A tyrosine near the start of the target chain, set among greasy and positively charged neighbors, is the most distinctive feature of this site. It belongs to a TIGR02757 family protein from an unclassified member of the Elusimicrobiota. The structures and the outcomes described here were all computed; no experiment has tested any of them.

Target sequence: MPPARKYFEALYSLRNRPEFIHPDPLEFVWRYKKPGDMEIAGIIAASLAYGNVKQILKSVEKVLGPMGRSPRAFLIAASRKDLERLYGGFKHRFTTGREMIVFLLALKAALKKYGSLNKAFVAVMSRGTPNYEETIYRFVGLVFPGLCTPTLIPCPAHKSSFKRLNLFLRWMVRRDSVDPGPWKGVPASGLIIPLDTHMHRVSREMGVTRRKDTSMRTAAEITAFFSKLEPSDPVKYDFCLTRAGIRKEKAPPTI

The binder was a 93-residue, three-helix minibinder.

Starting binder sequence: QARDFFRNFTREERRRLLRFFARFARDLREDLREAKRRRRRSGDPDDNAYYFILRFLLREFLELFREMARALRGDDDGDDSDLAALLREFLAA

Here is the predicted structure of the unmutated complex.
């Protein structure tokens, strides 16, 4: 394992670059400078990160465009009627305008109650867990209390990999040339690989996993391998291993 | 994209990067050959995993090097004899 580190580091240095972001929903987080705006853009972009990348980028633009320069300020000020007018006709694959309105209203309420999504996450941290799997469940329960929707709000009772939320956390927590890292008080050591089909294929090719599914168990197994390489940042190599721009065989990693 | 990233470097910086890359790929090939021999002699799962990891990484470096070479060729009509030599060294088995 450690003898391979230098090769992973070289790949990271060459691919973990801002020039390789587009096309990727991560690009929407970089449009904002304030942490409070970046986290709102991030949870919207990550939650819509399923399907074809062109469709994802178009859909995220439709949600963020009406929010102007400050998604945070927009959500704090917006009434249910405002959201119905702006998003009632929204569609992104299986996500409807009704679901989007429920999602945005929950984010508004969370901002009012906790001050930020960063603070809401910190409030449920450090419950004696080795990673953020349990913390993510508690975070969803704080931000979306009593809510479970088909595409945007995962049900805590279902043990999914939470790949879109793990992608959101990667963007909020890690700080390098690609990940903006606006959050404070959340160590990268607890992050879990946002396991999509691209990262799964790569992990199987490397023999890091023999599992054929993309469950949380599989994500944890892959994360454990990378924890041996980088204990302080197990998801360090996710972007550079899954960026399809060099190969052009597959769409950029979407989650 | 690799092309945009590589275009931000001077001609000399591009050559240094390609030389580093060629040396790194040579080291990786040597490590891969040794990992292959060790895997065949050993029943150790760690030796098996190490072989597959290095094989995957070599493929990724070869693809990245080809993309960079294409980007350099598209931007620079000048003397590329150093690039040709580095490409041959990089691609040598």
């Amino acid at each position: 394992m450690p003898p391979a580190r230098k090769y992973f580091e070289a790949l990271y240095s060459l691919r973990n670059r801002p020039e390789f972001i587009h096309p990727d929903p991560l690009e929407f987080v970089w449009r904002y400078k304030k942490p409070g705006d970046m986290e709102i853009a991030g949870i919207i972009a990550a939650s819509l990160a399923y399907g074809n990348v062109k469709q994802i980028l178009k859909s995220v633009e439709k949600v963020l465009g009406p929010m102007g320069r400050s998604p945070r300020a927009f959500l704090i000020a917006a009434s249910r009627k405002d959201l119905e007018r702006l998003y009632g006709g929204f569609k992104h694959r299986f996500t409807t305008g009704r679901e989007m309105i429920v999602f945005l209203l929950a984010l508004k309420a969370a901002l009012k109650k906790y001050g930020s999504l960063n603070k809401a996450f910190v409030a449920v941290m450090s419950r004696g867990t080795p990673n953020y799997e349990e913390t993510i469940y508690r975070f969803v329960g704080l931000v979306f209390p009593g809510l479970c929707t088909p595409t945007l709000i995962p049900c805590p009772a279902h043990k999914s990999s939470f790949k879109r939320l793990n992608l959101f956390l990667r963007w909020m927590v890690r700080r390098d040339s690609v990940d903006p890292g606006p959050w404070k008080g959340v160590p990268a050591s607890g992050l879990i690989i946002p396991l999509d089909t691209h990262m799964h294929r790569v992990s199987r090719e490397m023999g890091v996993t023999r599992r054929k599914d993309t469950s949380m168990r599989t994500a944890a197994e892959i994360t454990a391998f990378f924890s041996k390489l980088e204990p302080s940042d197990p998801v360090k190599y996710d972007f550079c291993l899954t960026r399809a721009g060099i190969r052009k065989e597959k769409a950029p990693p979407t989650i | 994209q690799a092309r945009d990233f590589f275009r931000n470097f001077t001609r000399e910086e591009r050559r240094r990067l390609l030389r580093f890359f060629a040396r790194f790929a040579r080291d990786l090939r040597e490590d891969l050959r040794e990992a292959k021999r060790r895997r065949r002699r050993s029943g150790d799962p760690d030796d098996n995993a190490y072989y597959f990891i290095l094989r995957f990484l070599l493929r990724e470096f070869l693809e990245l090097f080809r993309e960079m070479a294409r980007a350099l060729r598209g931007d620079d009509d000048g003397d590329d004899s150093d690039l040709a030599a580095l490409l041959r060294e990089f691609l040598a088995a």

The tyrosine is the target's Tyr7. In the starting model, the binder's Asp27, Leu28 and Asp31 met it from the second helix, and Leu54 and Phe61 from the third. Nearby, the target's Phe8, Met206 and Phe225 formed a greasy patch beneath the binder's Ile53, while the target's Arg15 and Glu205 offered charges to the binder's Glu60 and Arg59. Each variant below was built on the best design so far and compared with it.

The first variant was D27F/L57V/E60Y. In the starting design, Asp27 made a hydrogen bond to the target's Tyr7 through its backbone, Leu57 lay against Phe8, and Glu60 formed a salt bridge with Arg15. With D27F/L57V/E60Y, the overall complex was predicted to be more loosely bound, and the starting design was kept. The model did not place the new side chains reliably, so their contacts cannot be read. Loss of the negative charge opposite Arg15 may have contributed, but the three replacements were not separated.

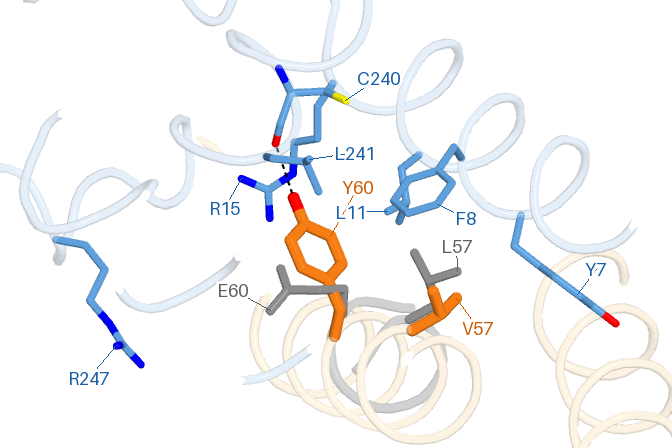
The replacements E60Y and L57V, with the target's Tyr7, Phe8, Leu11, Arg15, Cys240, Leu241 and Arg247 drawn; the old side chains are gray, the new ones orange and the target's residues blue. The close-ups each come from a single predicted structure, whose polar contacts are dashed; the discussion ignores those that don't recur across predictions.

D27E was tried alone, at the position whose backbone bonded to Tyr7. The D27E variant was predicted to leave this binder about as able to bind the target, and Asp27 was retained. Glu27 kept the backbone hydrogen bond and added a salt bridge with the target's Lys6, while the binder's Ile53 came to rest against Met1. The swap preserved the negative charge, which probably explains why so little changed.

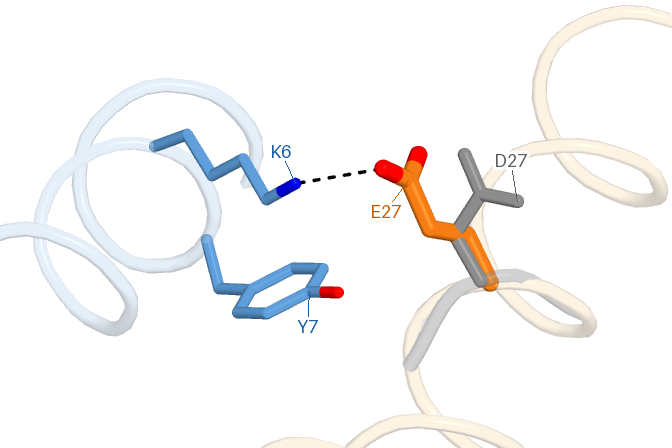
The replacement D27E beside the target's Lys6 and Tyr7.

A49M changed a small residue on the third helix, where Ala49 only grazed the target's Met206. Against the running best, the A49M variant won on predicted affinity by a large margin and became the best design so far. Met49 now lay against the target's Met1, Gly207 and Phe225. A longer, greasy side chain probably filled space that alanine had left open.

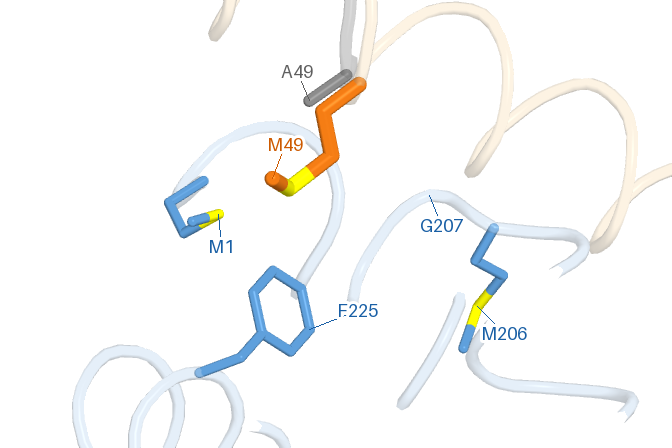
The replacement A49M, with the target's Met1, Met206, Gly207 and Phe225.

With Met49 in place, F24H/F52R/L62R was tried. Phe24 had rested on the target's Tyr7 and Ala10, and Phe52 on Met206; Leu62 had no lasting contact with the target. It was the F24H/F52R/L62R variant whose binding was modelled next, and that binding was predicted to be stronger than the running best's. All three replacements were carried forward. His24 kept both of its predecessor's contacts. Arg52 stayed against Met206 while its side chain hydrogen-bonded to the backbone of Arg204 and Glu205, and Arg62 still met nothing. Elsewhere, Asp31 lost a salt bridge with Lys6. The new polar contacts of Arg52 may have helped, though the gain belongs to the set.

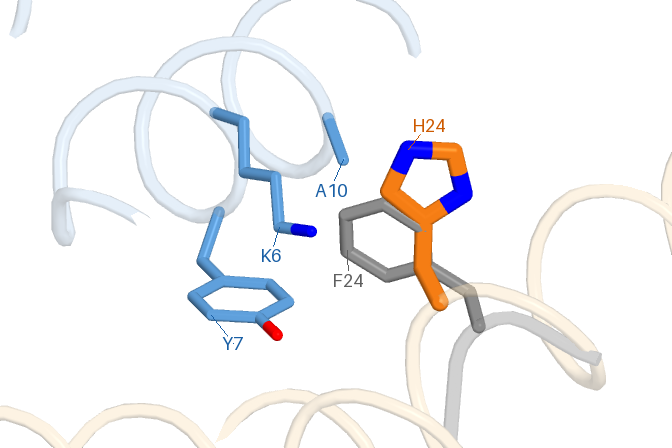
The replacement F24H, near the target's Lys6, Tyr7 and Ala10.

Q1G altered the binder's first residue, in a loop, where Gln1 was joined to the target's Glu19 by a hydrogen bond between the two backbones. With Q1G, the overall complex was predicted to be about as tightly bound as before, and Gln1 stayed. Gly1 made the same bond. Since that contact does not use the side chain, its removal plausibly cost little.

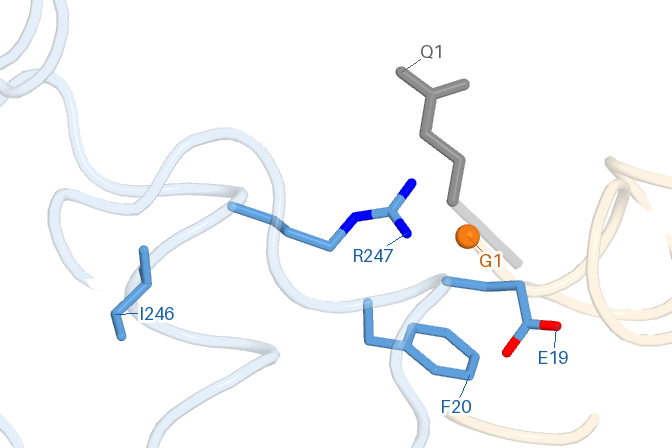
The replacement Q1G, with the target's Glu19, Phe20, Ile246 and Arg247.

A2Y/F5V/F9M reworked the first helix and the loop after it. Ala2 had touched the target's Phe20; Phe5 had lain across Leu14, Arg17, Glu19 and Phe20; Phe9 had no lasting contact. The A2Y/F5V/F9M variant was predicted to leave this binder better able to bind the target, and all three replacements were kept. Tyr2 reached Leu14 as well as Phe20, Val5 gave up only Leu14, Met9 came just within reach of Arg17, and the unchanged Asp4 settled against Glu19. The larger aromatic surface at position 2 may have helped, but the replacements were never tested apart.

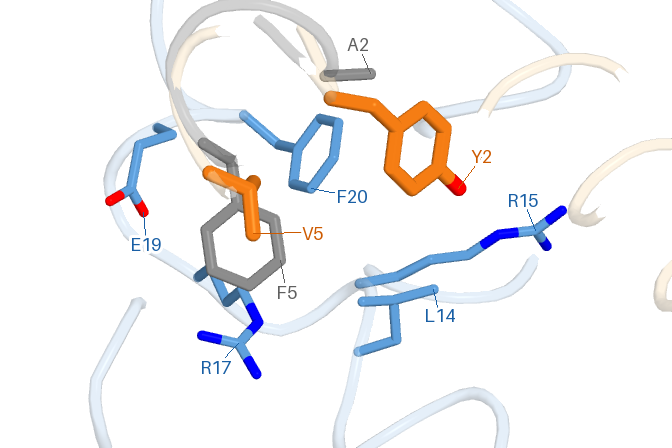
The replacements F5V and A2Y, with the target's Leu14, Arg15, Arg17, Glu19 and Phe20.

R11L replaced a charged residue on the second helix that had no lasting contact with the target. Against the running best, the R11L variant lost on predicted affinity, so Arg11 stayed. Leu11 touched nothing on the target either. Tyr2 gained a contact with the target's Arg247 and Asp4 lost its contact with Glu19, but these shifts do not explain the result.

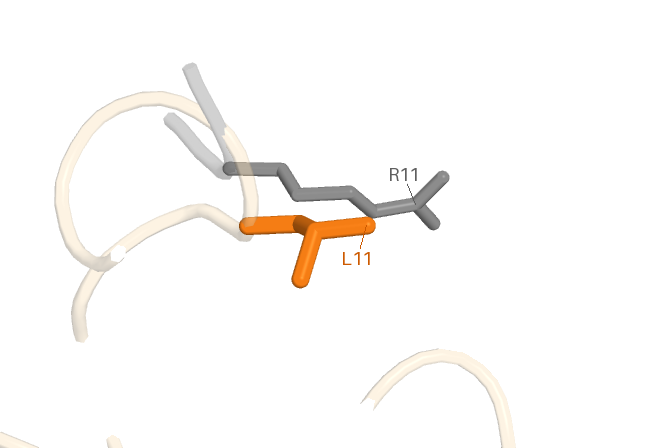
The replacement R11L, with no target residue close enough to be drawn.

L28Y fell at the center of the site, where Leu28 packed against the target's Tyr7 and its backbone hydrogen-bonded to the same residue. It was the L28Y variant whose binding was modelled here, and that binding was predicted to be far weaker than the running best's. Leu28 was kept. Tyr28 still lay against Tyr7, but the backbone hydrogen bond was gone, as was His24's contact with Ala10. The bulkier side chain probably suited this spot poorly.

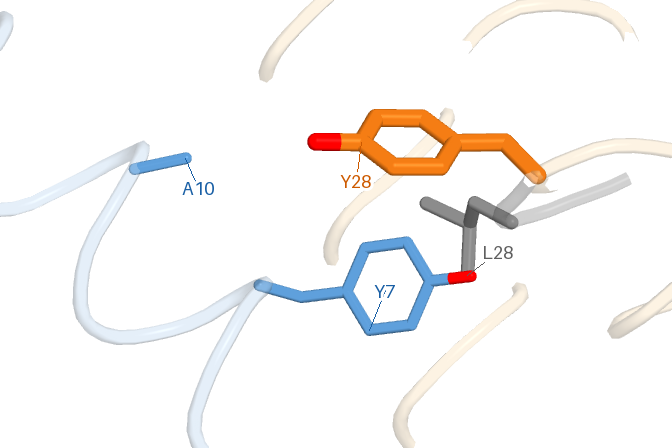
The replacement L28Y, with the target's Tyr7 and Ala10.

L28F/I53V/L64W returned to Leu28 and its two contacts with Tyr7. It also changed Ile53, which touched the target's Met1, Phe8, Met206 and Phe225, and Leu64, which touched Leu14. With L28F/I53V/L64W, the overall complex was predicted to be far more loosely bound, and none of the three was adopted. Phe28 kept both contacts with Tyr7, Val53 lost only Met1, and Trp64 stayed on Leu14. His24 again lost Ala10. Greater bulk at positions 28 and 64 may have been hard to accommodate, but the shares cannot be divided.

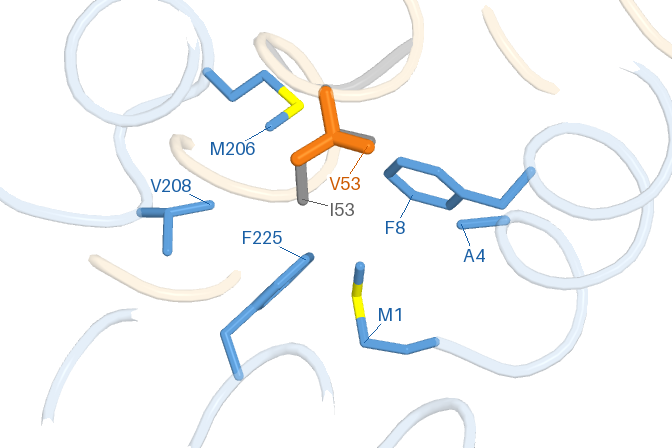
The replacement I53V, with the target's Met1, Ala4, Phe8, Met206, Val208 and Phe225.

L17A/L28F/E60R combined the same change at position 28 with two others. Leu17 had rested on the target's Leu14, and Glu60 had touched Leu11 and paired with Arg15. The L17A/L28F/E60R variant was predicted to leave this binder far less able to bind the target, and the best design so far stood. Ala17 hardly reached Leu14, Phe28 again kept both contacts with Tyr7, and Arg60 kept Leu11 but not the salt bridge. Placing a positive charge near Arg15 was probably unfavorable, though the loss belongs to the whole set.

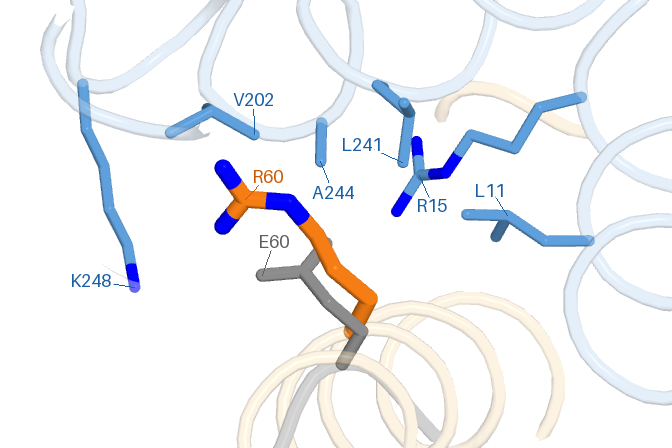
The replacement E60R, with the target's Leu11, Arg15, Val202, Leu241, Ala244 and Lys248.

Y2F/D4N/M9D revisited the first helix and its loop. Tyr2 lay on the target's Leu14 and Phe20, Asp4 on Glu19, and Met9 was only marginally in touch with Arg17. Against the running best, the Y2F/D4N/M9D variant lost on predicted affinity, and the earlier residues were retained. Phe2 left both partners for a slight contact with Lys250, and Asn4 had no lasting contact. Asp9 did form a salt bridge with Arg17, as opposite charges would allow, but this evidently did not offset the rest.

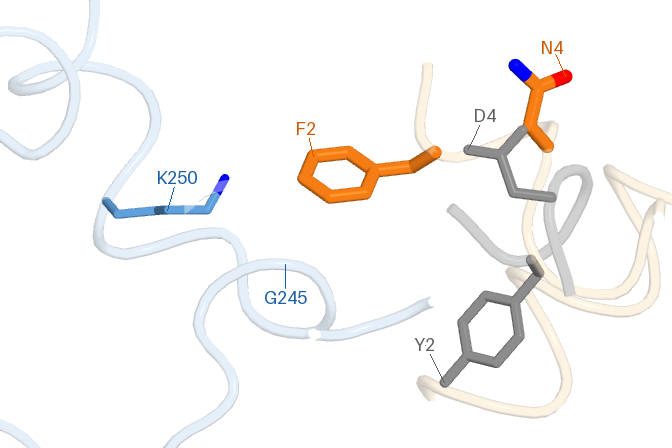
The replacements Y2F and D4N, with the target's Gly245 and Lys250, the old binder being laid onto the new pose.

L28Q put a polar side chain where Leu28 met Tyr7. It was the L28Q variant whose binding was modelled here, and that binding was predicted to be weaker than the running best's, so leucine remained. Gln28 kept both the backbone hydrogen bond and the contact with Tyr7, while Phe20 of the binder lost Ala10 and Glu60 lost Leu11. A polar side chain was probably less at ease in this greasy contact.

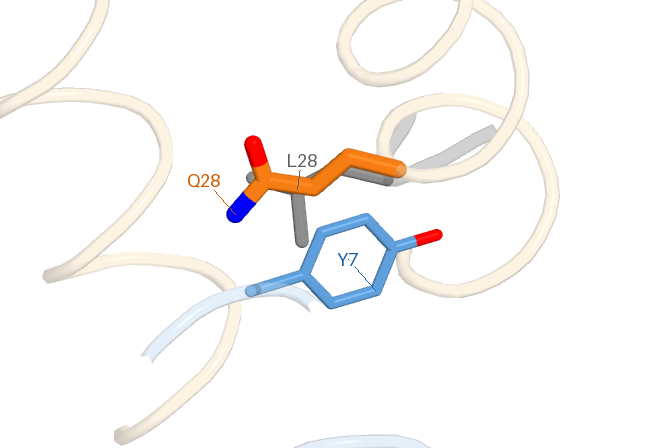
The replacement L28Q beside the target's Tyr7.

F56V trimmed a large side chain on the third helix. Phe56 had spread over the target's Val202, Glu205, Met206 and Leu241. With F56V, the overall complex was predicted to be about as tightly bound, and Phe56 stayed. Val56 kept Glu205 and Met206 but lost the other two. Leu64 gained Leu11 and Arg15, while Met49 lost Gly207. Valine is smaller but still greasy, which may be enough here.

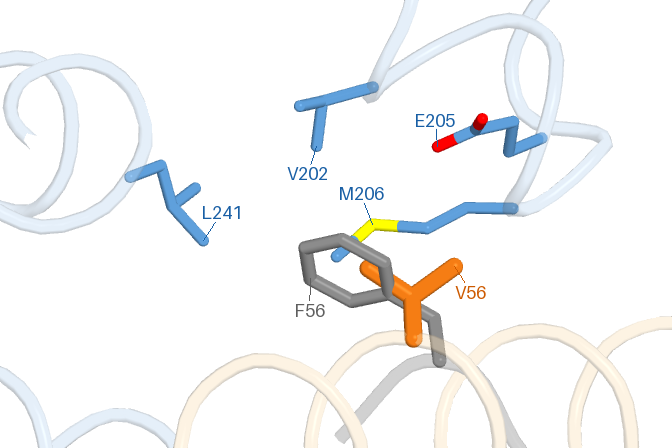
The replacement F56V, with the target's Val202, Glu205, Met206 and Leu241.

L28M/E60R/E63F changed Leu28 on Tyr7, Glu60 on Leu11 and Arg15, and Glu63, which lay against the target's Lys248. The L28M/E60R/E63F variant was predicted to leave this binder far less able to bind the target, and it was set aside. Met28 kept both contacts with Tyr7. Arg60 sat near the like-charged Arg15 and paired instead with Glu205 and Glu249, while Phe63 touched Lys248 and Glu249. Repulsion between the two arginines may have contributed, but the three effects remain entangled.

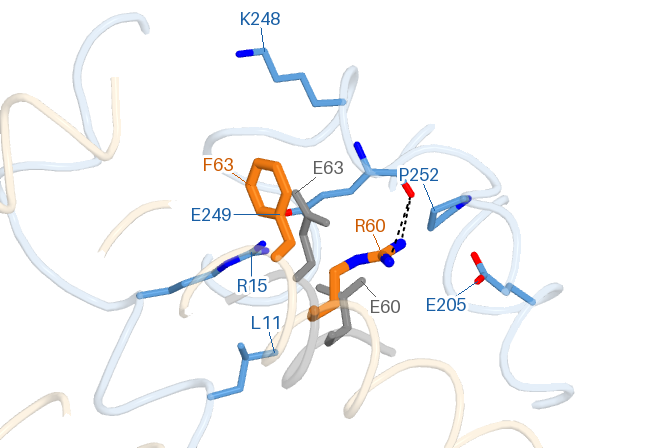
The replacements E60R and E63F, with the target's Leu11, Arg15, Glu205, Lys248, Glu249 and Pro252.

The best design overall therefore carried A49M, F24H/F52R/L62R and A2Y/F5V/F9M, and was predicted to bind far better than the starting design.

Final binder sequence: QYRDVFRNMTREERRRLLRFFARHARDLREDLREAKRRRRRSGDPDDNMYYRILRFLLREFRELFREMARALRGDDDGDDSDLAALLREFLAA

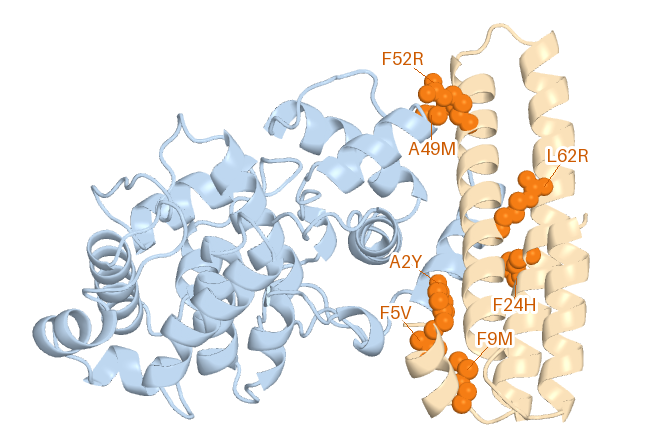
The whole final complex, with the target in pale blue, the binder in pale orange, and the side chains that differ from the start as orange spheres.

What this target wants, so far as the predictions show, is a greasy core with charges matched around it. They most clearly favored a long, greasy side chain at position 49, against the target's Met1, Gly207 and Phe225. They also favored leucine at position 28, on Tyr7: tyrosine and glutamine each lost there alone, and phenylalanine and methionine lost in company. Keeping the contacts with Tyr7 was not enough. At position 60, an acid facing Arg15 looked preferable, since every set that removed it lost, though never in isolation. Position 27 accepted either acid. Position 56 tolerated a smaller greasy residue, and position 1 needed little from its side chain. Tyrosine at position 2 and arginine at position 52 came in with winning sets, so their own worth is likely but unproven. The predictions advise against polar or bulkier aromatic side chains at position 28 and positive charge opposite Arg15. They also advise caution at position 11, where a replacement lost without touching the target at all.